Student: The target is a ComEA family DNA-binding protein from Mycobacteriales: MRPRSVGCCRRTERRPTAGALGEAAAPGRVSLNSATEADLDALPGVGPVTAAAIVAWREENGPFASVEQLAEVTGIGPARLQKLTDLVVP

The starting nanobody, numbered sequentially, is: QVQLVETGGGSVQAGDSLTLSCAASERISDFRFIGWYRQVPGKEREPVAALNVGRDTPNYADSVEGRFTISRDNAKNTMYLRMSSLKPEDTAVYYCAALFRRSGRPGGFYWGQGTQVTVSS

Computed backbone of the complex, before any changes:
């Protein structure tokens, strides 16, 4: 006894949608050290170029030690950093 | 010391095309990331286009997707931004930037001095 409607709803509800990981008010914060480019791109003020720069930075410099190190990634000025402080963690 | 020099800026009409060049003092293969940024006076620099050098994968800001193309010529140590269908909103100082491998310092991003692009309607 297996209703087909369960499988249909599971697929839609289980997969992160394009915006699910980048939502600013989500209960968890995005991890700078484990997030994908897609995860980072979903953050406010972080587009594809900035997401690529963040990943490139940590590949070259190793894991972020603090959120403040985002200021070393080009494309993230003080205003964007302040908006991101509540949304991300190392 | 890494140096980046932008050329190719100028004044053009809306709808025109323009190609910017960024000559690097180091081999492009020694950079992990290269990109173009732009700045309107009084505003923060914003990203335009970038290339992950290891994967040769371009990324573009939504505002320029489909109009701008980033490319490189490793033999000439030069990165390019071909801008087509230019709009007055594209008026800015354009900077190239690169993350240099083996910089020995956190951050490691380098900037050119910028080139002005002005698009008149």
């Amino acid at each position: 006894m297996r209703p087909r409607s369960v499988g249909c709803c599971r697929r839609t509800e289980r997969r992160p949608t394009a915006g699910a990981l980048g939502e600013a008010a989500a209960p968890g914060r995005v991890s700078l050290n484990s997030a994908t480019e897609a995860d980072l791109d979903a953050l406010p003020g972080v587009g594809p170029v900035t997401a690529a720069a963040i990943v490139a930075w940590r590949e070259e410099n190793g894991p972020f030690a603090s959120v403040e190190q985002l200021a070393e990634v080009t494309g993230i000025g003080p205003a964007r950093l302040q908006k991101l402080t509540d949304l991300v963690v190392p | 010391q890494v140096q980046l020099v932008e050329t190719g800026g100028g004044s053009v009409q809306a709808g025109d095309s323009l190609t910017l060049s960024c000559a690097a003092s180091e081999r492009i293969s020694d950079f992990r990331f290269i990109g173009w940024y732009r700045q309107v006076p009084g505003k923060e620099r914003e990203p335009v286009a970038a290339l992950n050098v290891g994967r040769d994968t371009p990324n573009y800001a939504d505002s320029v997707e489909g109009r701008f193309t980033i490319s490189r010529d490793n033999a000439k140590n030069t990165m390019y931004l071909r801008m087509s269908s230019l709009k007055p909103e594209d008026t800015a100082v354009y900077y190239c930037a690169a993350l240099f491998r083996r910089s020995g310092r956190p951050g490691g991003f380098y900037w050119g001095q910028g080139t002005q692009v002005t698009v008149s309607s």

Tutor: Every structure and effect on binding here is a computer model's prediction, not a measurement.

Student: The first round is N52V. The binder's Asn52, in CDR2, has no steady target contact. Is that a gain or a loss?

Tutor: A predicted gain, so it becomes the working design. Val52 grazes the target's Ala52. A nonpolar side chain may suit that methyl group better, though so light a touch explains little.

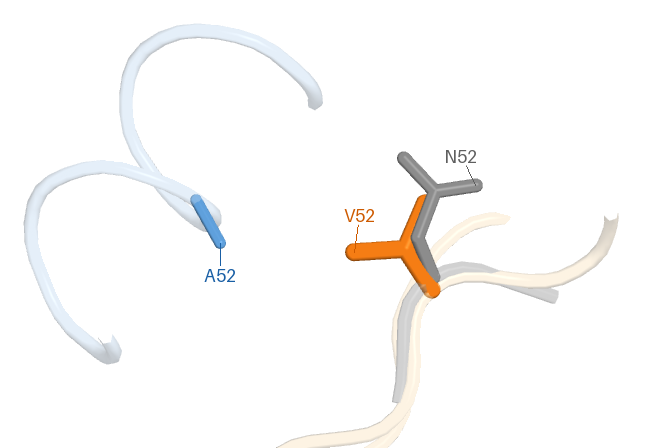
N52V near target Ala52, with the old side chain gray, the new one orange and target residues blue. Each close-up shows one of several predicted models, with close polar atoms joined by dashes; the description keeps to bonds found in a majority of the models.

Student: Pro106 in CDR3 also lacks a steady contact. If we introduce P106R, should we expect improvement?

Tutor: Yes, improvement is expected, and the mutation stays. Arg106 lies against the target's Asn61 and forms a salt bridge with Glu72. Its length and positive charge probably let it reach an acid that proline cannot use.

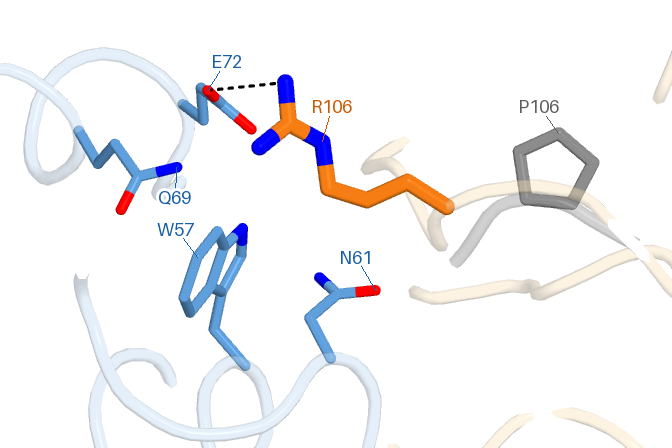
P106R with target Trp57, Asn61, Gln69 and Glu72.

Student: In CDR3, Gly107 makes a backbone hydrogen bond to the target's Asn61, while Gly108 has no regular partner. Is G107S/G108P tolerated without loss of affinity?

Tutor: No, predicted affinity falls. Ser107 keeps the bond and adds contact with the target's Glu60, while Pro108 stays unengaged, so contacts don't explain it. The loop may need glycine's flexibility, but either mutation could be responsible.

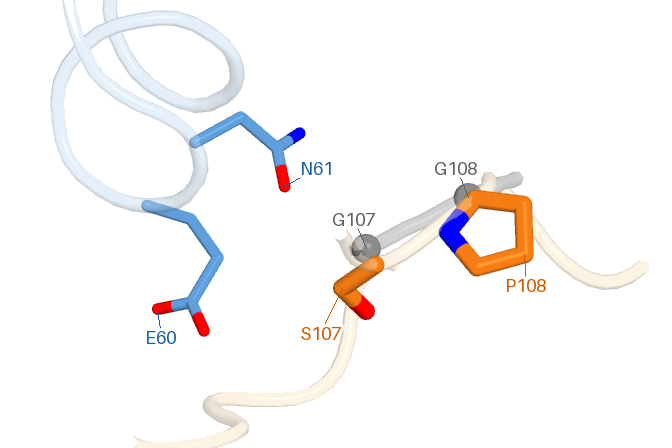
G107S/G108P with target Glu60 and Asn61.

Student: Arg105 in CDR3 has no lasting hold on the target. Is it correct that R105G outperforms the working design?

Tutor: No, predicted performance is on par, so arginine stays. Gly105 makes no steady contact either, suggesting this side chain contributes little.

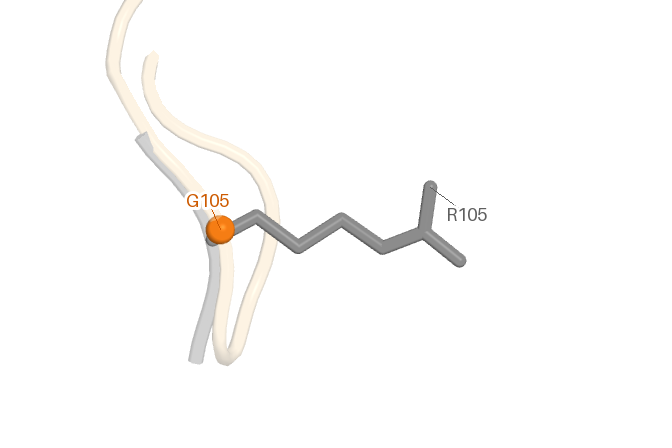
R105G, with no target residue close enough to draw.

Student: Phe33 in CDR1 rests on the target's Ala52, Ala53 and Ala56. Would you call F33K a gain or a loss?

Tutor: A large predicted loss, with no reliable placement of the binder. Those alanines make a nonpolar helix face that a flat ring can cover. Lysine likely covers it poorly and brings a charge that is costly to bury.

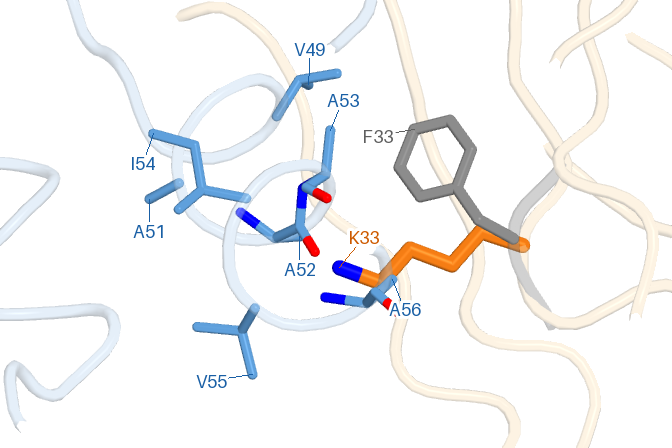
F33K laid onto the earlier pose, with target residues including Val49, Ala52, Ala53 and Ala56.

Student: CDR1's Arg32 touches the target's Ala56, Glu59 and Glu60, pairing with Glu60's charge. Arg106 contacts Asn61 and bridges to Glu72. Should R32K/R106H improve the binder?

Tutor: No, expect no meaningful change, and we keep both arginines. Lys32 touches Ala56 and makes its salt bridge with Glu59. His106 sits against Trp57, Asn61 and Glu72, hydrogen bonding to the last. Each retains an acidic partner, which may explain the tie.

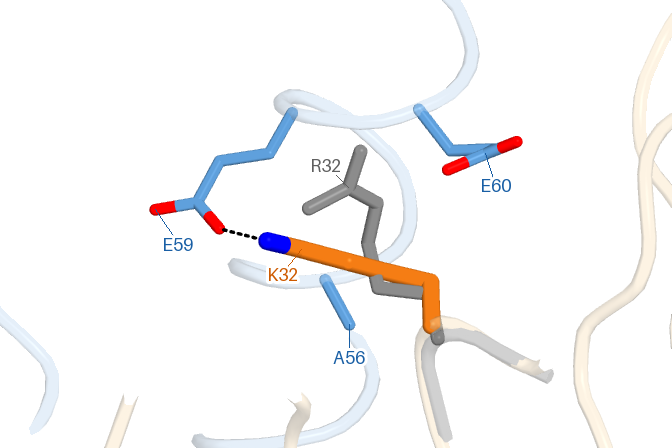
R32K with target Ala56, Glu59 and Glu60.

Student: With Arg32 beside those glutamates and Phe33 on the alanine patch, is R32F/F33L tolerated?

Tutor: No, predicted affinity drops sharply, and the model finds no convincing arrangement. The pair removes both a positive charge near acids and the ring over the alanines. Either could matter, and this round cannot separate them.

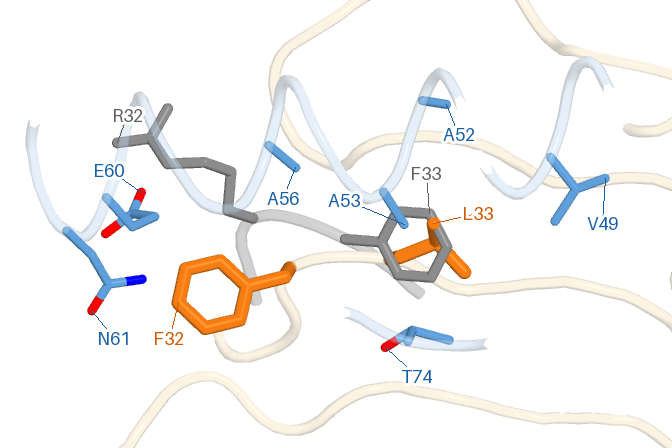
R32F/F33L with target residues including Ala52, Ala53, Ala56 and Glu60.

Student: Leu99 in CDR3 nestles against the target's Ala56 and Glu60. Does L99F beat the working design?

Tutor: No, it is predicted to underperform. Phe99 keeps Glu60 but trades Ala56 for Trp57, and the binder's Arg101 gains a hydrogen bond to Glu60's backbone. Despite those additions, the bulkier ring probably fits this helix face less well.

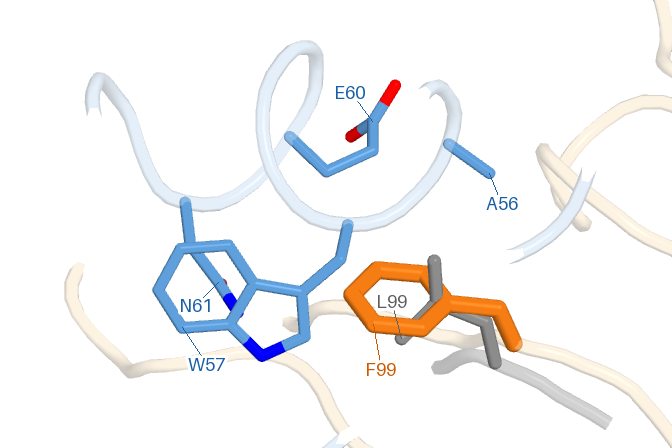
L99F with target Ala56, Trp57, Glu60 and Asn61.

Student: Ala50 in CDR2 just brushes the target's Val49, and Arg101 in CDR3 leans on Glu60. Is A50L/R101K a gain or a loss?

Tutor: Seemingly a heavy loss, leaving no dependable model of the complex. Leucine might crowd Val49, or lysine might replace arginine poorly despite sharing its charge. Together, neither can be singled out.

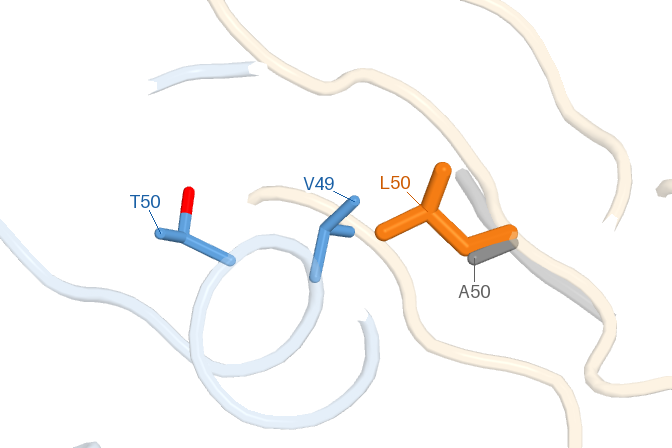
A50L laid onto the earlier pose, with target Val49 and Thr50.

Student: Phe109 in CDR3 contacts the target's Ala53, Val73 and Thr74. If we introduce F109L, should binding improve?

Tutor: No, expect a decline. Leu109 keeps Val73 and Thr74 but misses Ala53. The binder also loses Tyr37's contact with Thr74, Arg101's with Glu60 and Arg106's salt bridge, while its Glu44 gains contacts with the target's Gly77 and Ala79. The smaller side chain probably lets the whole binder shift.

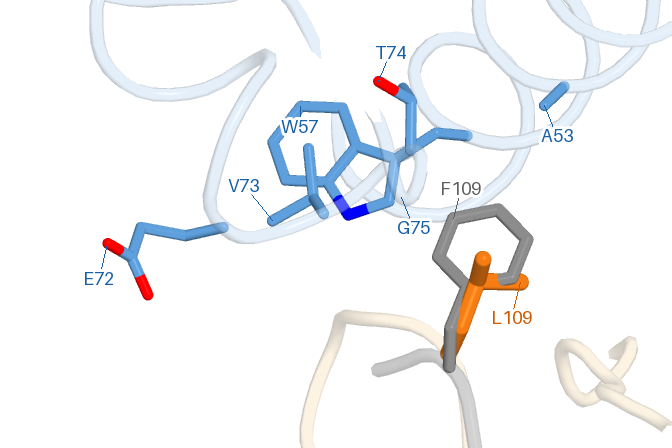
F109L with target residues including Ala53, Trp57, Val73 and Thr74.

Student: Ser103 in CDR3 has no consistent target partner. Is S103R tolerated?

Tutor: Yes, with predicted affinity about unchanged, so it isn't adopted. Arg103 finds no partner either. Extra positive charge seems of little use without an acid in reach.

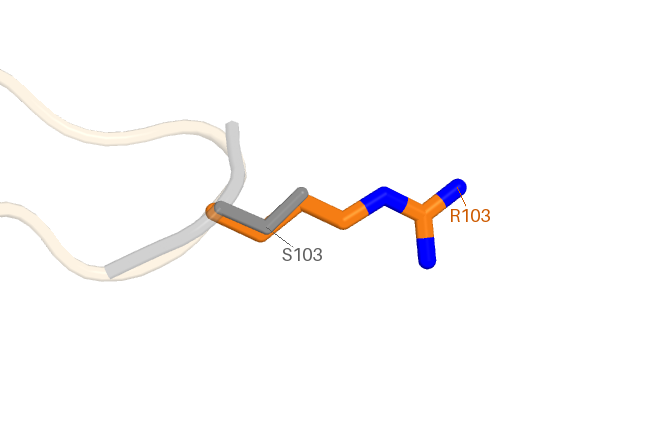
S103R, with no target residue close enough to draw.

Student: Back to Ala50 and its light touch on the target's Val49. Does A50V outperform the working design?

Tutor: No, it is predicted to do far worse, with no trustworthy binding position. There may be room here for little more than a methyl group. Crowding could also account for A50L/R101K, though R101K alone remains untested.

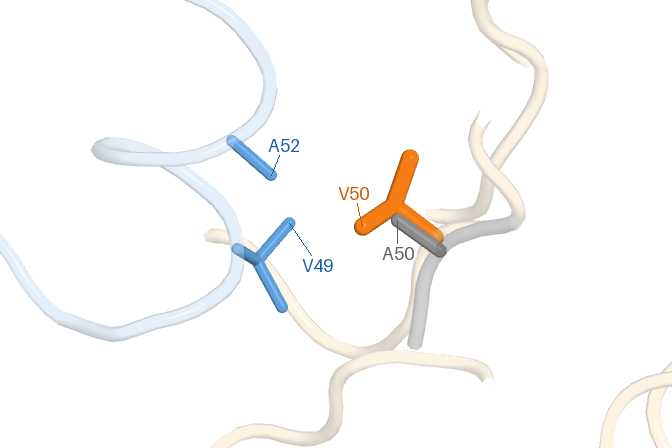
A50V with target Val49 and Ala52.

Student: Arg101 lies against the target's Glu60. Do you see R101D as a gain or a loss?

Tutor: A large computed loss. Asp101 still touches Glu60, putting negative charges side by side, and repulsion is the likely cause. The binder's Arg32 also loses contact with Glu59, while its Ala50 settles closer to Val49.

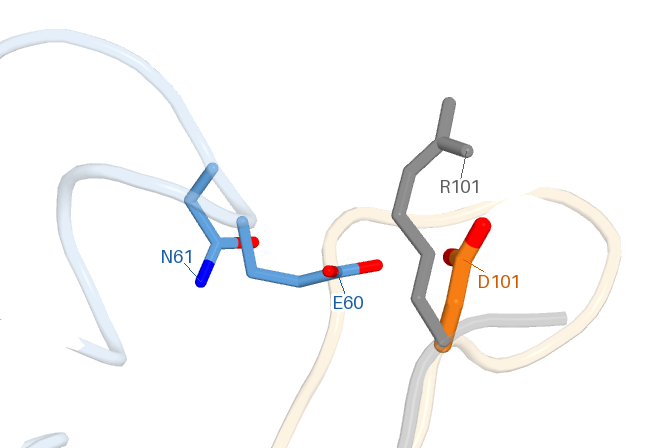
R101D with target Glu60 and Asn61.

Student: Arg32 still touches the target's Ala56, Glu59 and Glu60, and CDR2's Asn59 rests on Pro48 and Val49. Should we expect R32K/N59Y to help?

Tutor: Yes, improvement is expected, and both mutations enter the working design. Tyr59 keeps Pro48 and Val49, adds Ala52 and Glu37, and hydrogen bonds to Glu37. Lys32 moves the salt bridge from Glu60 to Glu59. Elsewhere, the binder's Arg55 pairs with Glu59 and Phe33 reaches Val49, while Phe109 leaves Ala53. Tyrosine's ring and hydroxyl plausibly suit this nonpolar patch edged by an acid, but neither mutation is tested alone.

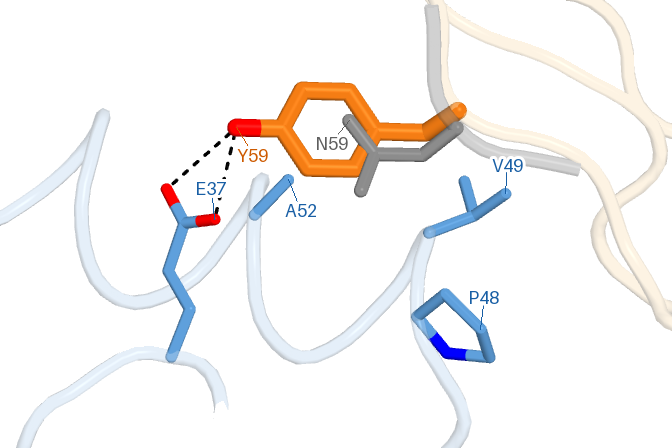
N59Y with target Glu37, Pro48, Val49 and Ala52.

Student: Phe109 now sits against the target's Trp57, Val73 and Thr74. Is F109L tolerated in this setting?

Tutor: No, predicted affinity falls steeply, and the binder's placement becomes uncertain. Leucine loses in both backgrounds, suggesting that this site needs the ring's breadth as well as its hydrophobicity.

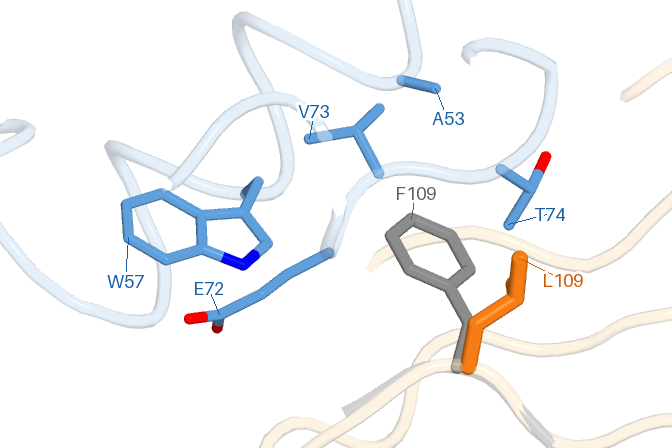
F109L laid onto the earlier pose, with target residues including Trp57, Val73 and Thr74.

Student: Arg101 contacts the target's Glu60, and Gly107's backbone bonds to Asn61. Is it correct that R101S/G107D outperforms the working design?

Tutor: No, it underperforms in the prediction. Ser101 only skims Glu60, and Asp107's backbone bonds to Trp57 instead. The binder's Glu44 picks up the target's Gly77 and Ala79, hinting at a shift. Losing arginine, losing glycine or adding negative charge near an acidic surface could each contribute.

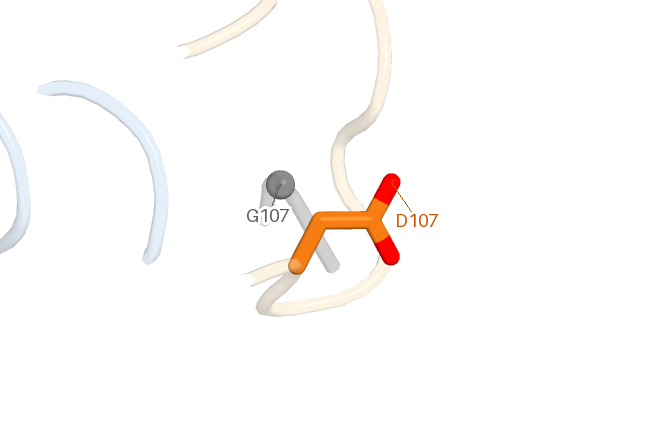
G107D, with the old binder laid onto the new pose and no target residue close enough to draw.

Student: Which design comes out best overall?

Tutor: The one carrying R32K/N52V/N59Y/P106R, predicted to bind far better than the start, with a confidently modelled interface: QVQLVETGGGSVQAGDSLTLSCAASERISDFKFIGWYRQVPGKEREPVAALVVGRDTPYYADSVEGRFTISRDNAKNTMYLRMSSLKPEDTAVYYCAALFRRSGRRGGFYWGQGTQVTVSS

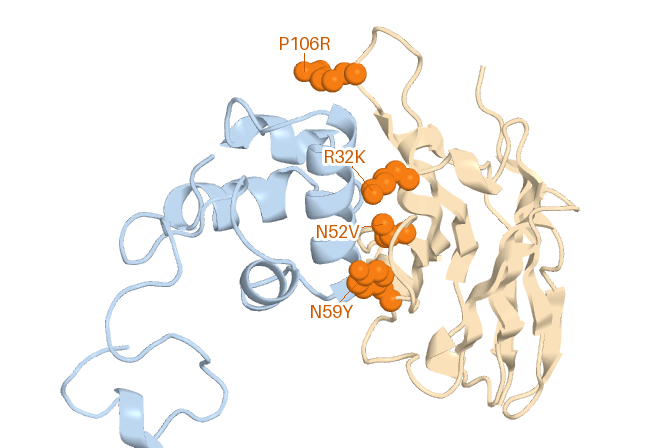
The final complex, with the target pale blue, the binder pale orange and side chains that differ from the start as orange spheres.

Student: What does this target want from a binder?

Tutor: The predictions favor well-fitted rings on its nonpolar patches. Phe33 covers the target's Val49, Ala52, Ala53 and Ala56, and Phe109 covers Trp57, Val73 and Thr74. Tyr59 spans Pro48 and Val49 while bonding to Glu37, though its benefit is seen only alongside Lys32. Nearby, modest size is preferred: alanine at 50, valine at 52 and leucine at 99.

They also favor positive side chains facing the target's acids: Lys32 at Glu59, Arg55 at Glu37 and Glu59, Arg101 at Glu60 and Arg106 at Glu72. The framework's contributions are untested by mutation, but Tyr37 and Trp111 meet the target's Thr74, Pro47 meets Val49, and Glu44 pairs with Arg80.

The predictions argue against enlarging binder positions 50 or 99, giving up the rings at 33 or 109, or placing an acid at 101. Gly107 and Gly108 are safest kept, although they change only in paired mutations. Positions 103 and 105 seem to matter little.